# Shaping a minibinder around a leucine on a helix-turn-helix protein

A leucine sits at the heart of this site, with aromatic and aliphatic side chains beside it and polar loops nearby. It belongs to the target, a helix-turn-helix protein from the PVC group of bacteria. The binder is a 64-residue miniprotein with two helices. Every structure and binding outcome described here is a computed prediction, and none is a laboratory measurement.

Target sequence: MPPAAPKFDFSVLRTLRDQHELTLAALSEASGVSVGVISKLERNQQSAELDTLYRLARAFGLSATDLLALCESELVHRTAEKTYRSGDFKFRQVKYANVVAHLGSAPAGAKVNRPEIHHDDTEVCWVTSGRLRVTLPHETVELGEGESIQFDAIQQHAYESLADSEFVILHLRKDKRY

Starting binder: MSPEEFEEFMRRLFRASSRARRRSLEELSELFGLSEEELRAAADVIMGFFYRVFQAIEEWYRRQ

The leucine is target Leu50. At the start, the binder meets it with Phe14 and Ser18 from helix 1, and with Met47, Phe50 and Phe54 from helix 2. Each round mutates the working design, meaning the best design so far, and is judged against it.

## Helix 1 along target Tyr54 and the Ala48 loop

Round 1 makes the mutation R11W in helix 1, and the variant is predicted to bind worse. Binder Arg11 lies against target Tyr54. Tryptophan could in principle stack on that ring, but the variant has no reliable placement on the target, so its contacts cannot explain the loss. Arg11 stays.

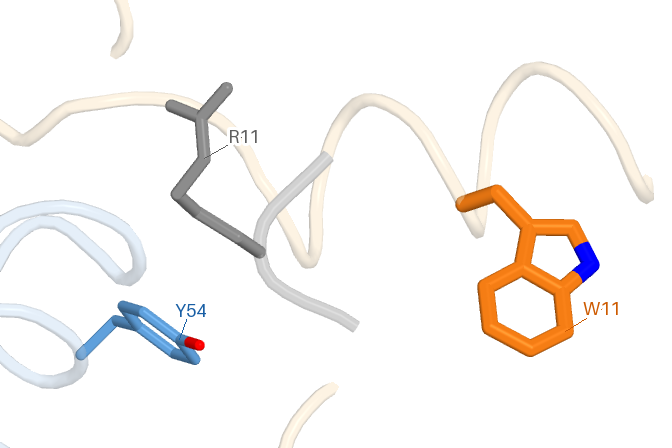
R11W beside target Tyr54, with the variant laid onto the earlier design's pose, the old side chain in gray, the new one in orange and the target in blue. Throughout, dashed lines are the polar contacts of just the one model drawn; the text counts only contacts that most of the models share.

Round 2 tries R21Q, further along helix 1. This variant is predicted to bind far better and becomes the working design. Binder Arg21 hydrogen bonds to target Ser47 and the backbone of Ala48, whereas glutamine bonds to the backbones of target Ala48 and Leu50 and also rests against Leu50. A shorter, neutral side chain probably fits more snugly beside the leucine. Elsewhere, binder Arg40 gains a hydrogen bond to the target Phe8 backbone, while binder Glu7 loses its salt bridge to target Arg58 and binder Ser18 its hydrogen bond to target Glu49.

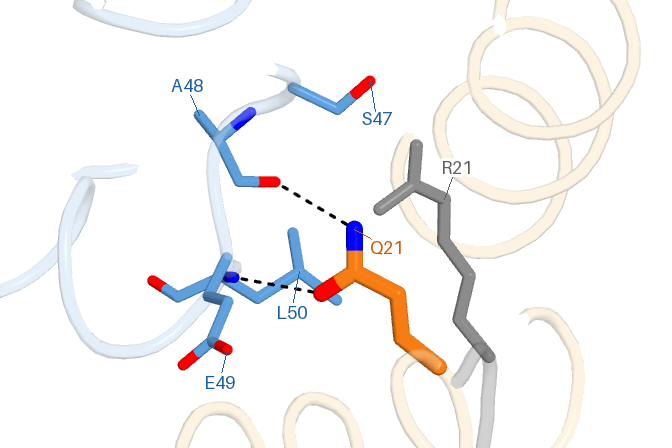
R21Q with target Ser47, Ala48, Glu49 and Leu50.

## Helix 2 near target Leu68, and the interface margins

Round 3 pairs Y51L with Q55R in helix 2. Together they are predicted to bind better, and both are carried forward. Binder Tyr51 touches target Phe8, Thr65, Leu68 and Ala69, and leucine keeps all of these except Thr65. Binder residue 55 only grazes the target, as either glutamine or arginine. The salt bridge from binder Glu7 returns, and binder Phe14 loses touch with target Leu68. Leucine may suit this largely nonpolar patch, but the round cannot separate the mutations.

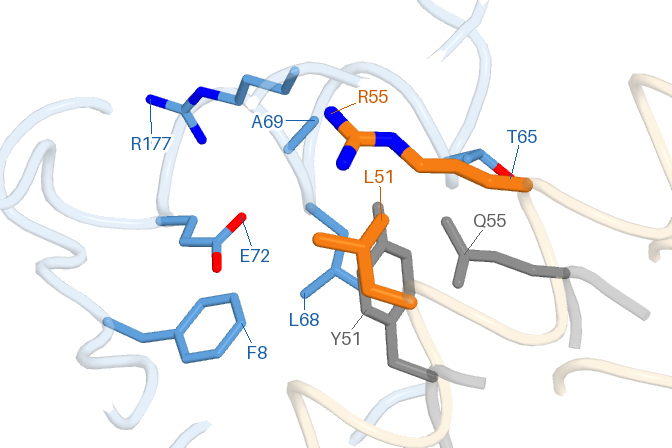
Y51L and Q55R with target Phe8, Thr65, Leu68, Ala69, Glu72 and Arg177.

With R11I, in round 4, the design is predicted to bind worse, so arginine is retained. Isoleucine still leans on target Tyr54, but other contacts disappear: the binder's Glu7 salt bridge, the bond from binder Ser18 to the target Leu50 backbone, and the contact of binder Phe54 with target Thr65. A short, branched side chain may seat helix 1 differently from a long, flexible one.

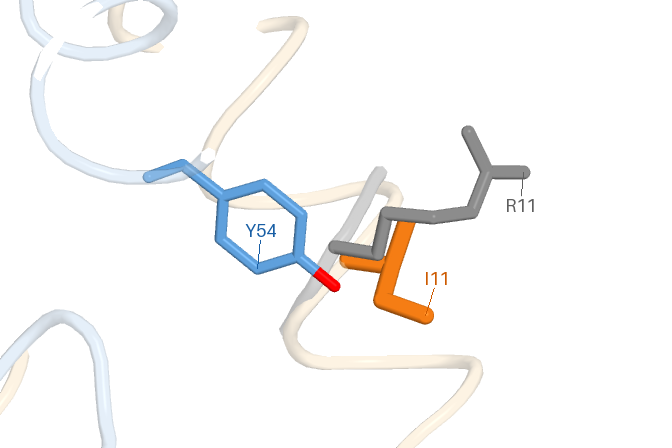
R11I next to target Tyr54.

Round 5 introduces R63K near the end of helix 2, and predicted binding is about the same. Neither side chain keeps a lasting contact with the target, and both are positive, so the interface probably registers little difference. The working design keeps Arg63.

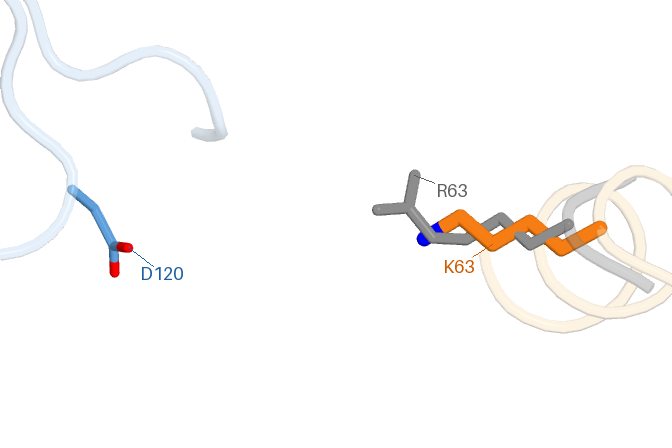
R63K shown with target Asp120.

## Helix 1 against target Leu50

The mutation in round 6 is Q21M, which is predicted to bind about as well as the working design. Methionine cannot make glutamine's hydrogen bonds to the target Ala48 and Leu50 backbones, yet it still covers Leu50. This suggests that the gain in round 2 owes much to neutral packing there, or that added nonpolar contact can make up for the bonds. Gln21 remains.

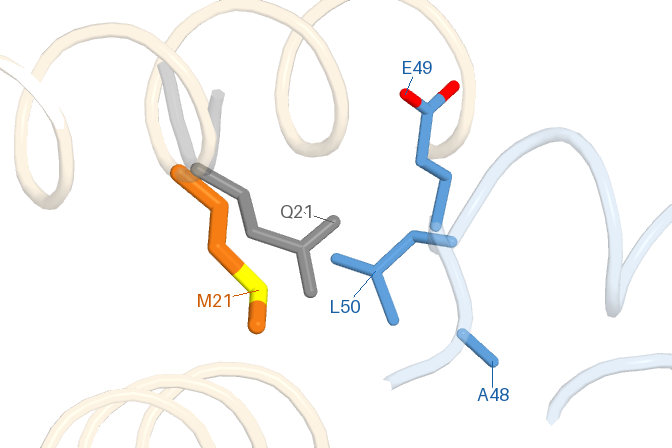
Q21M with target Ala48, Glu49 and Leu50.

Round 7 tests F14D, and the result is predicted to bind far worse. Binder Phe14 nestles among target Leu50, Tyr54 and Ala64, whereas the aspartate variant yields no trustworthy bound arrangement. The likely cause is that a small, charged group leaves this nonpolar surface uncovered and is costly to remove from water. The mutation is dropped.

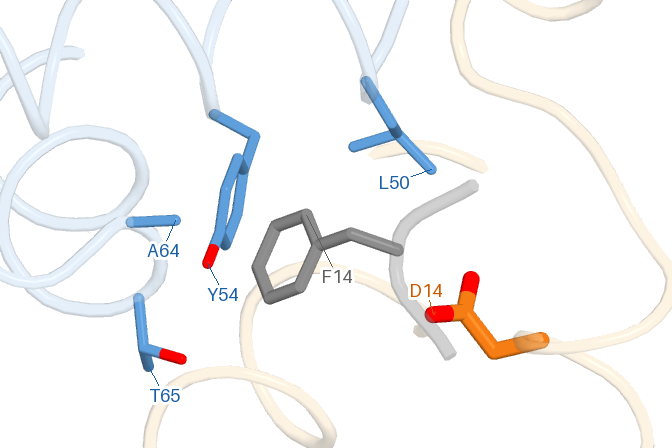
F14D laid onto the earlier design's pose, with target Leu50, Tyr54, Ala64 and Thr65.

## Helix 2 across target Phe8, Leu50 and Leu68

In round 8, M47L gives a design that is predicted to bind better, and it takes over as the working design. Binder Met47 reaches target Phe8, Phe10, Ala48, Leu50, Leu53 and Leu68. Leucine gives up Ala48 and Leu53 and keeps the rest, so touching more residues is not always an advantage. It may match the hydrophobic surface more closely, and it has less flexibility to lose on binding.

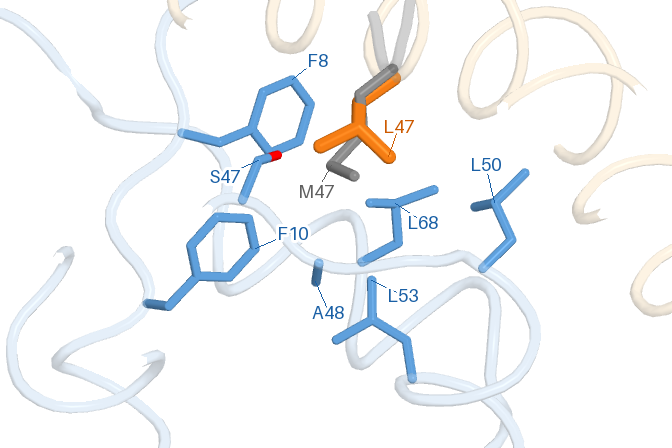
M47L among target Phe8, Phe10, Ala48, Leu50, Leu53 and Leu68.

Round 9 changes the same position with L47Y and is predicted to bind worse. Tyrosine keeps contact with target Phe8, Phe10 and Leu68, and it touches Ala48 and bonds to its backbone, but it leaves Leu50. The hydrogen bond to the target Phe8 backbone also passes from binder Arg40 to Asp44. The new polar contacts apparently do not repay the loss of compact packing on target Leu50, and binder Leu47 is kept.

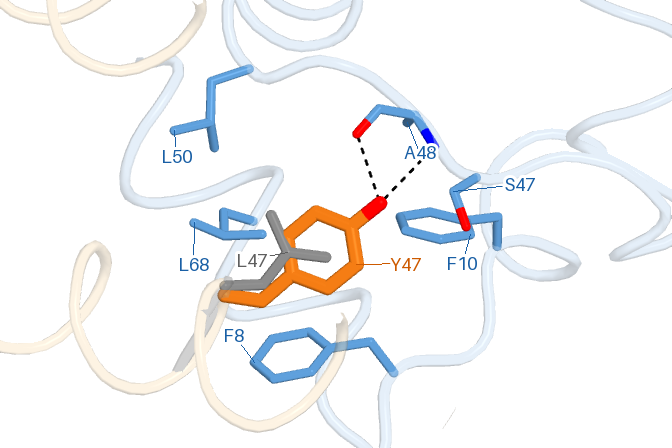
L47Y among target Phe8, Phe10, Ala48, Leu50 and Leu68.

F54Y follows in round 10, and the variant is predicted to bind worse. Binder Phe54 spans target Leu50, Thr65 and Leu68, while tyrosine retains only Thr65. Binder Leu51 picks up target Thr65, but binder Ser18 loses its bond to the target Leu50 backbone and binder Gln21 its contact with target Glu49. The added hydroxyl plausibly draws the ring away from the leucines, which cannot hydrogen bond to it with their side chains. Phenylalanine stays.

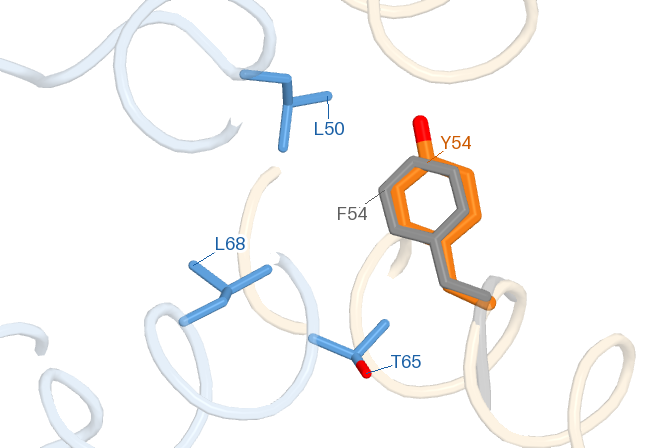
Binder mutation F54Y with target Leu50, Thr65 and Leu68.

## Both helices around target Leu50 and Asp51

Round 11 combines S18M in helix 1 with G48V in helix 2. The pair is predicted to bind far worse and is discarded. Binder Ser18 fits against target Leu50 and Asp51 and bonds to their backbones; methionine touches them and target Tyr54 but loses the bonds. Binder Gly48 only skims target Pro6 and Phe8, whereas valine presses on Lys7 and Phe8. The whole binder shifts, gaining contacts with target Arg177 and Tyr178 as its Arg11 leaves target Tyr54 and its Phe14 leaves target Leu50. Extra bulk at either position could be responsible.

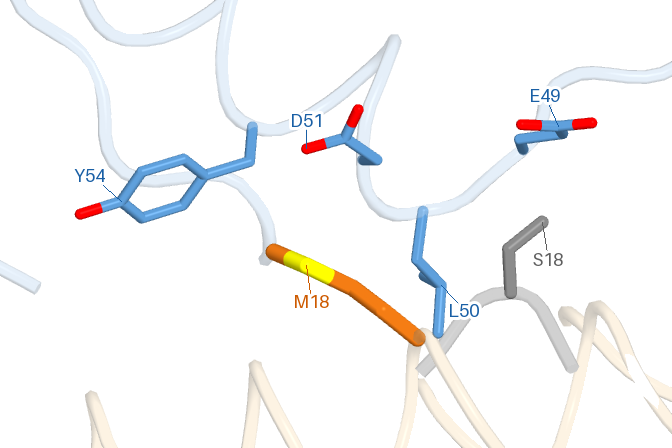
S18M with target Glu49, Leu50, Asp51 and Tyr54.

Round 12 joins S18N to L47M, giving a variant that is predicted to bind far worse. Asparagine reproduces serine's contacts with target Leu50 and Asp51, methionine regains target Ala48 and Leu53, and binder Gln21 slips off target Glu49. Undoing round 8 probably accounts for part of the loss, and the larger asparagine may add to it, but the contacts do not explain its size. Neither mutation is kept.

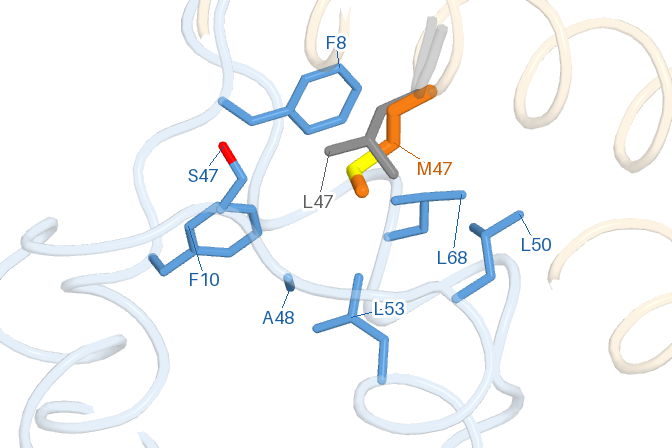
L47M among target Phe8, Phe10, Ala48, Leu50, Leu53 and Leu68.

Round 13 makes F14W in helix 1. The design is predicted to bind better, and the mutation is adopted. Tryptophan preserves phenylalanine's contacts with target Leu50, Tyr54 and Ala64 and extends to Thr65 and Leu68. The broader ring seems to fill this patch more fully, outweighing the loss of the bond from binder Ser18 to the target Leu50 backbone. Together with round 7, this points to a preference for a large aromatic group.

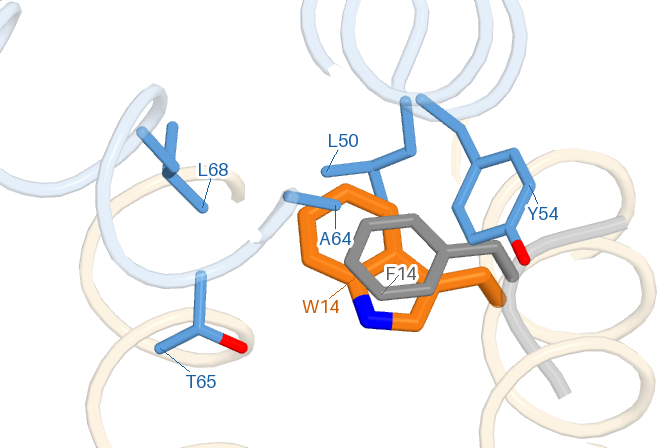
F14W against target Leu50, Tyr54, Ala64, Thr65 and Leu68.

## The polar borders near target Arg177 and Glu49

R55Q, in round 14, leaves predicted binding essentially unchanged. Binder Arg55 now lies near the similarly charged target Arg177. Glutamine removes that pairing and merely brushes target Thr65 and Ala69, while binder Leu47 loses contact with target Phe10. Because this reverses one mutation from round 3 at no clear cost, Y51L is the likelier source of that gain, although the surrounding design has since changed. The working design keeps Arg55.

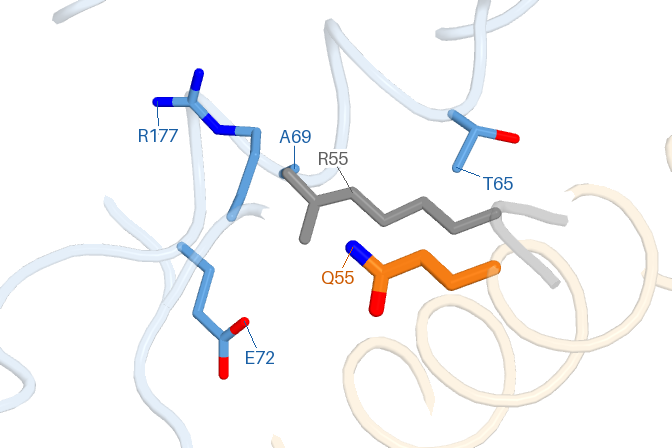
R55Q with target Thr65, Ala69, Glu72 and Arg177.

Round 15 brings Q21G to helix 1, and the variant is predicted to bind far worse. Binder Gln21 rests on target Glu49 and Leu50 and bonds to the nearby backbone; with glycine, the binder cannot be placed with any certainty. Since methionine is tolerated here, the missing hydrogen bonds alone are an unlikely explanation. Glycine also removes the packing and tends to destabilize helices. Gln21 is retained.

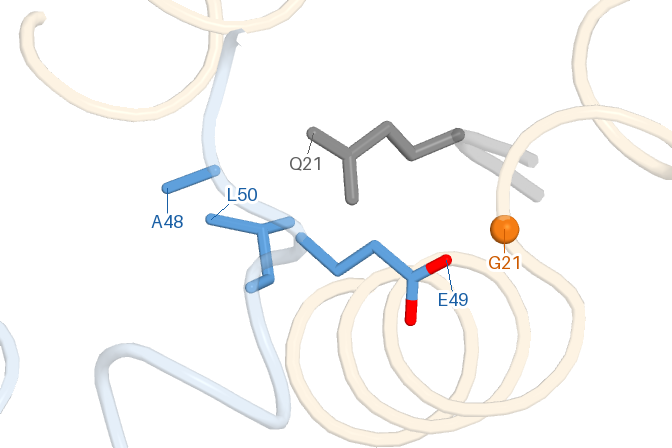
Q21G laid onto the earlier design's pose, with target Ala48, Glu49 and Leu50.

Round 16 applies R55W and R62K to helix 2, a combination predicted to bind far worse. Beforehand, binder Arg55 sits near target Arg177 and binder Arg62 has no persistent partner. Afterwards there is no dependable complex to inspect. A bulky ring at a polar border is a more drastic change than lysine for arginine, but neither mutation is tested alone. Both are set aside.

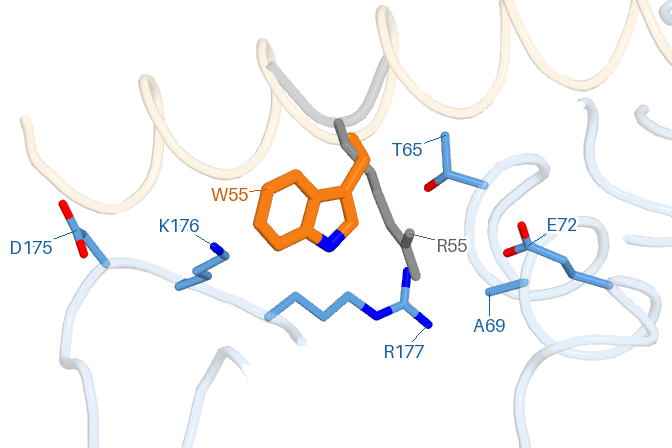
R55W with target Thr65, Ala69, Glu72, Asp175, Lys176 and Arg177.

## The interface as a whole

The best design overall comes from round 13. It carries F14W, R21Q, M47L, Y51L and Q55R, and it is predicted to bind far better than the starting binder, with a confidently modelled interface.

Final binder: MSPEEFEEFMRRLWRASSRAQRRSLEELSELFGLSEEELRAAADVILGFFLRVFRAIEEWYRRQ

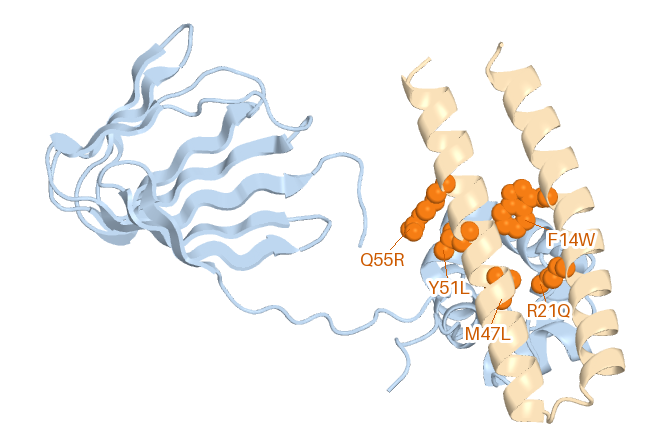
The final complex, with the target in pale blue, the binder in pale orange and the side chains that differ from the start as orange spheres.

The predictions favor a binder that encloses target Leu50 and covers the nonpolar surface running to Phe8, Tyr54 and Leu68. On the binder, this means a large aromatic at position 14, with tryptophan the best tried, leucine at 47, phenylalanine at 54 and probably leucine at 51. Binder Phe50 also joins this core but is never varied. Position 21 favors a neutral side chain long enough to lie on target Leu50, either glutamine or methionine.

Around the core, the predictions prefer arginine at binder position 11, against target Tyr54. Small residues at binder positions 18 and 48 look safest, though that evidence comes from paired mutations. The modelled rim also includes untested salt bridges from binder Arg22 and Arg52 to target Glu49 and Glu72, respectively, and hydrogen bonds from binder Arg40 and Glu58 to target Asn44 and Thr65. Binder position 55 accepts arginine or glutamine, and 63 accepts arginine or lysine.

The predictions argue against aspartate at binder position 14, glycine at 21, tyrosine at 47 or 54, tryptophan or isoleucine at 11 and, less certainly, tryptophan at 55. In the core, they favor close nonpolar packing on target Leu50 over an extra polar group gained at its expense.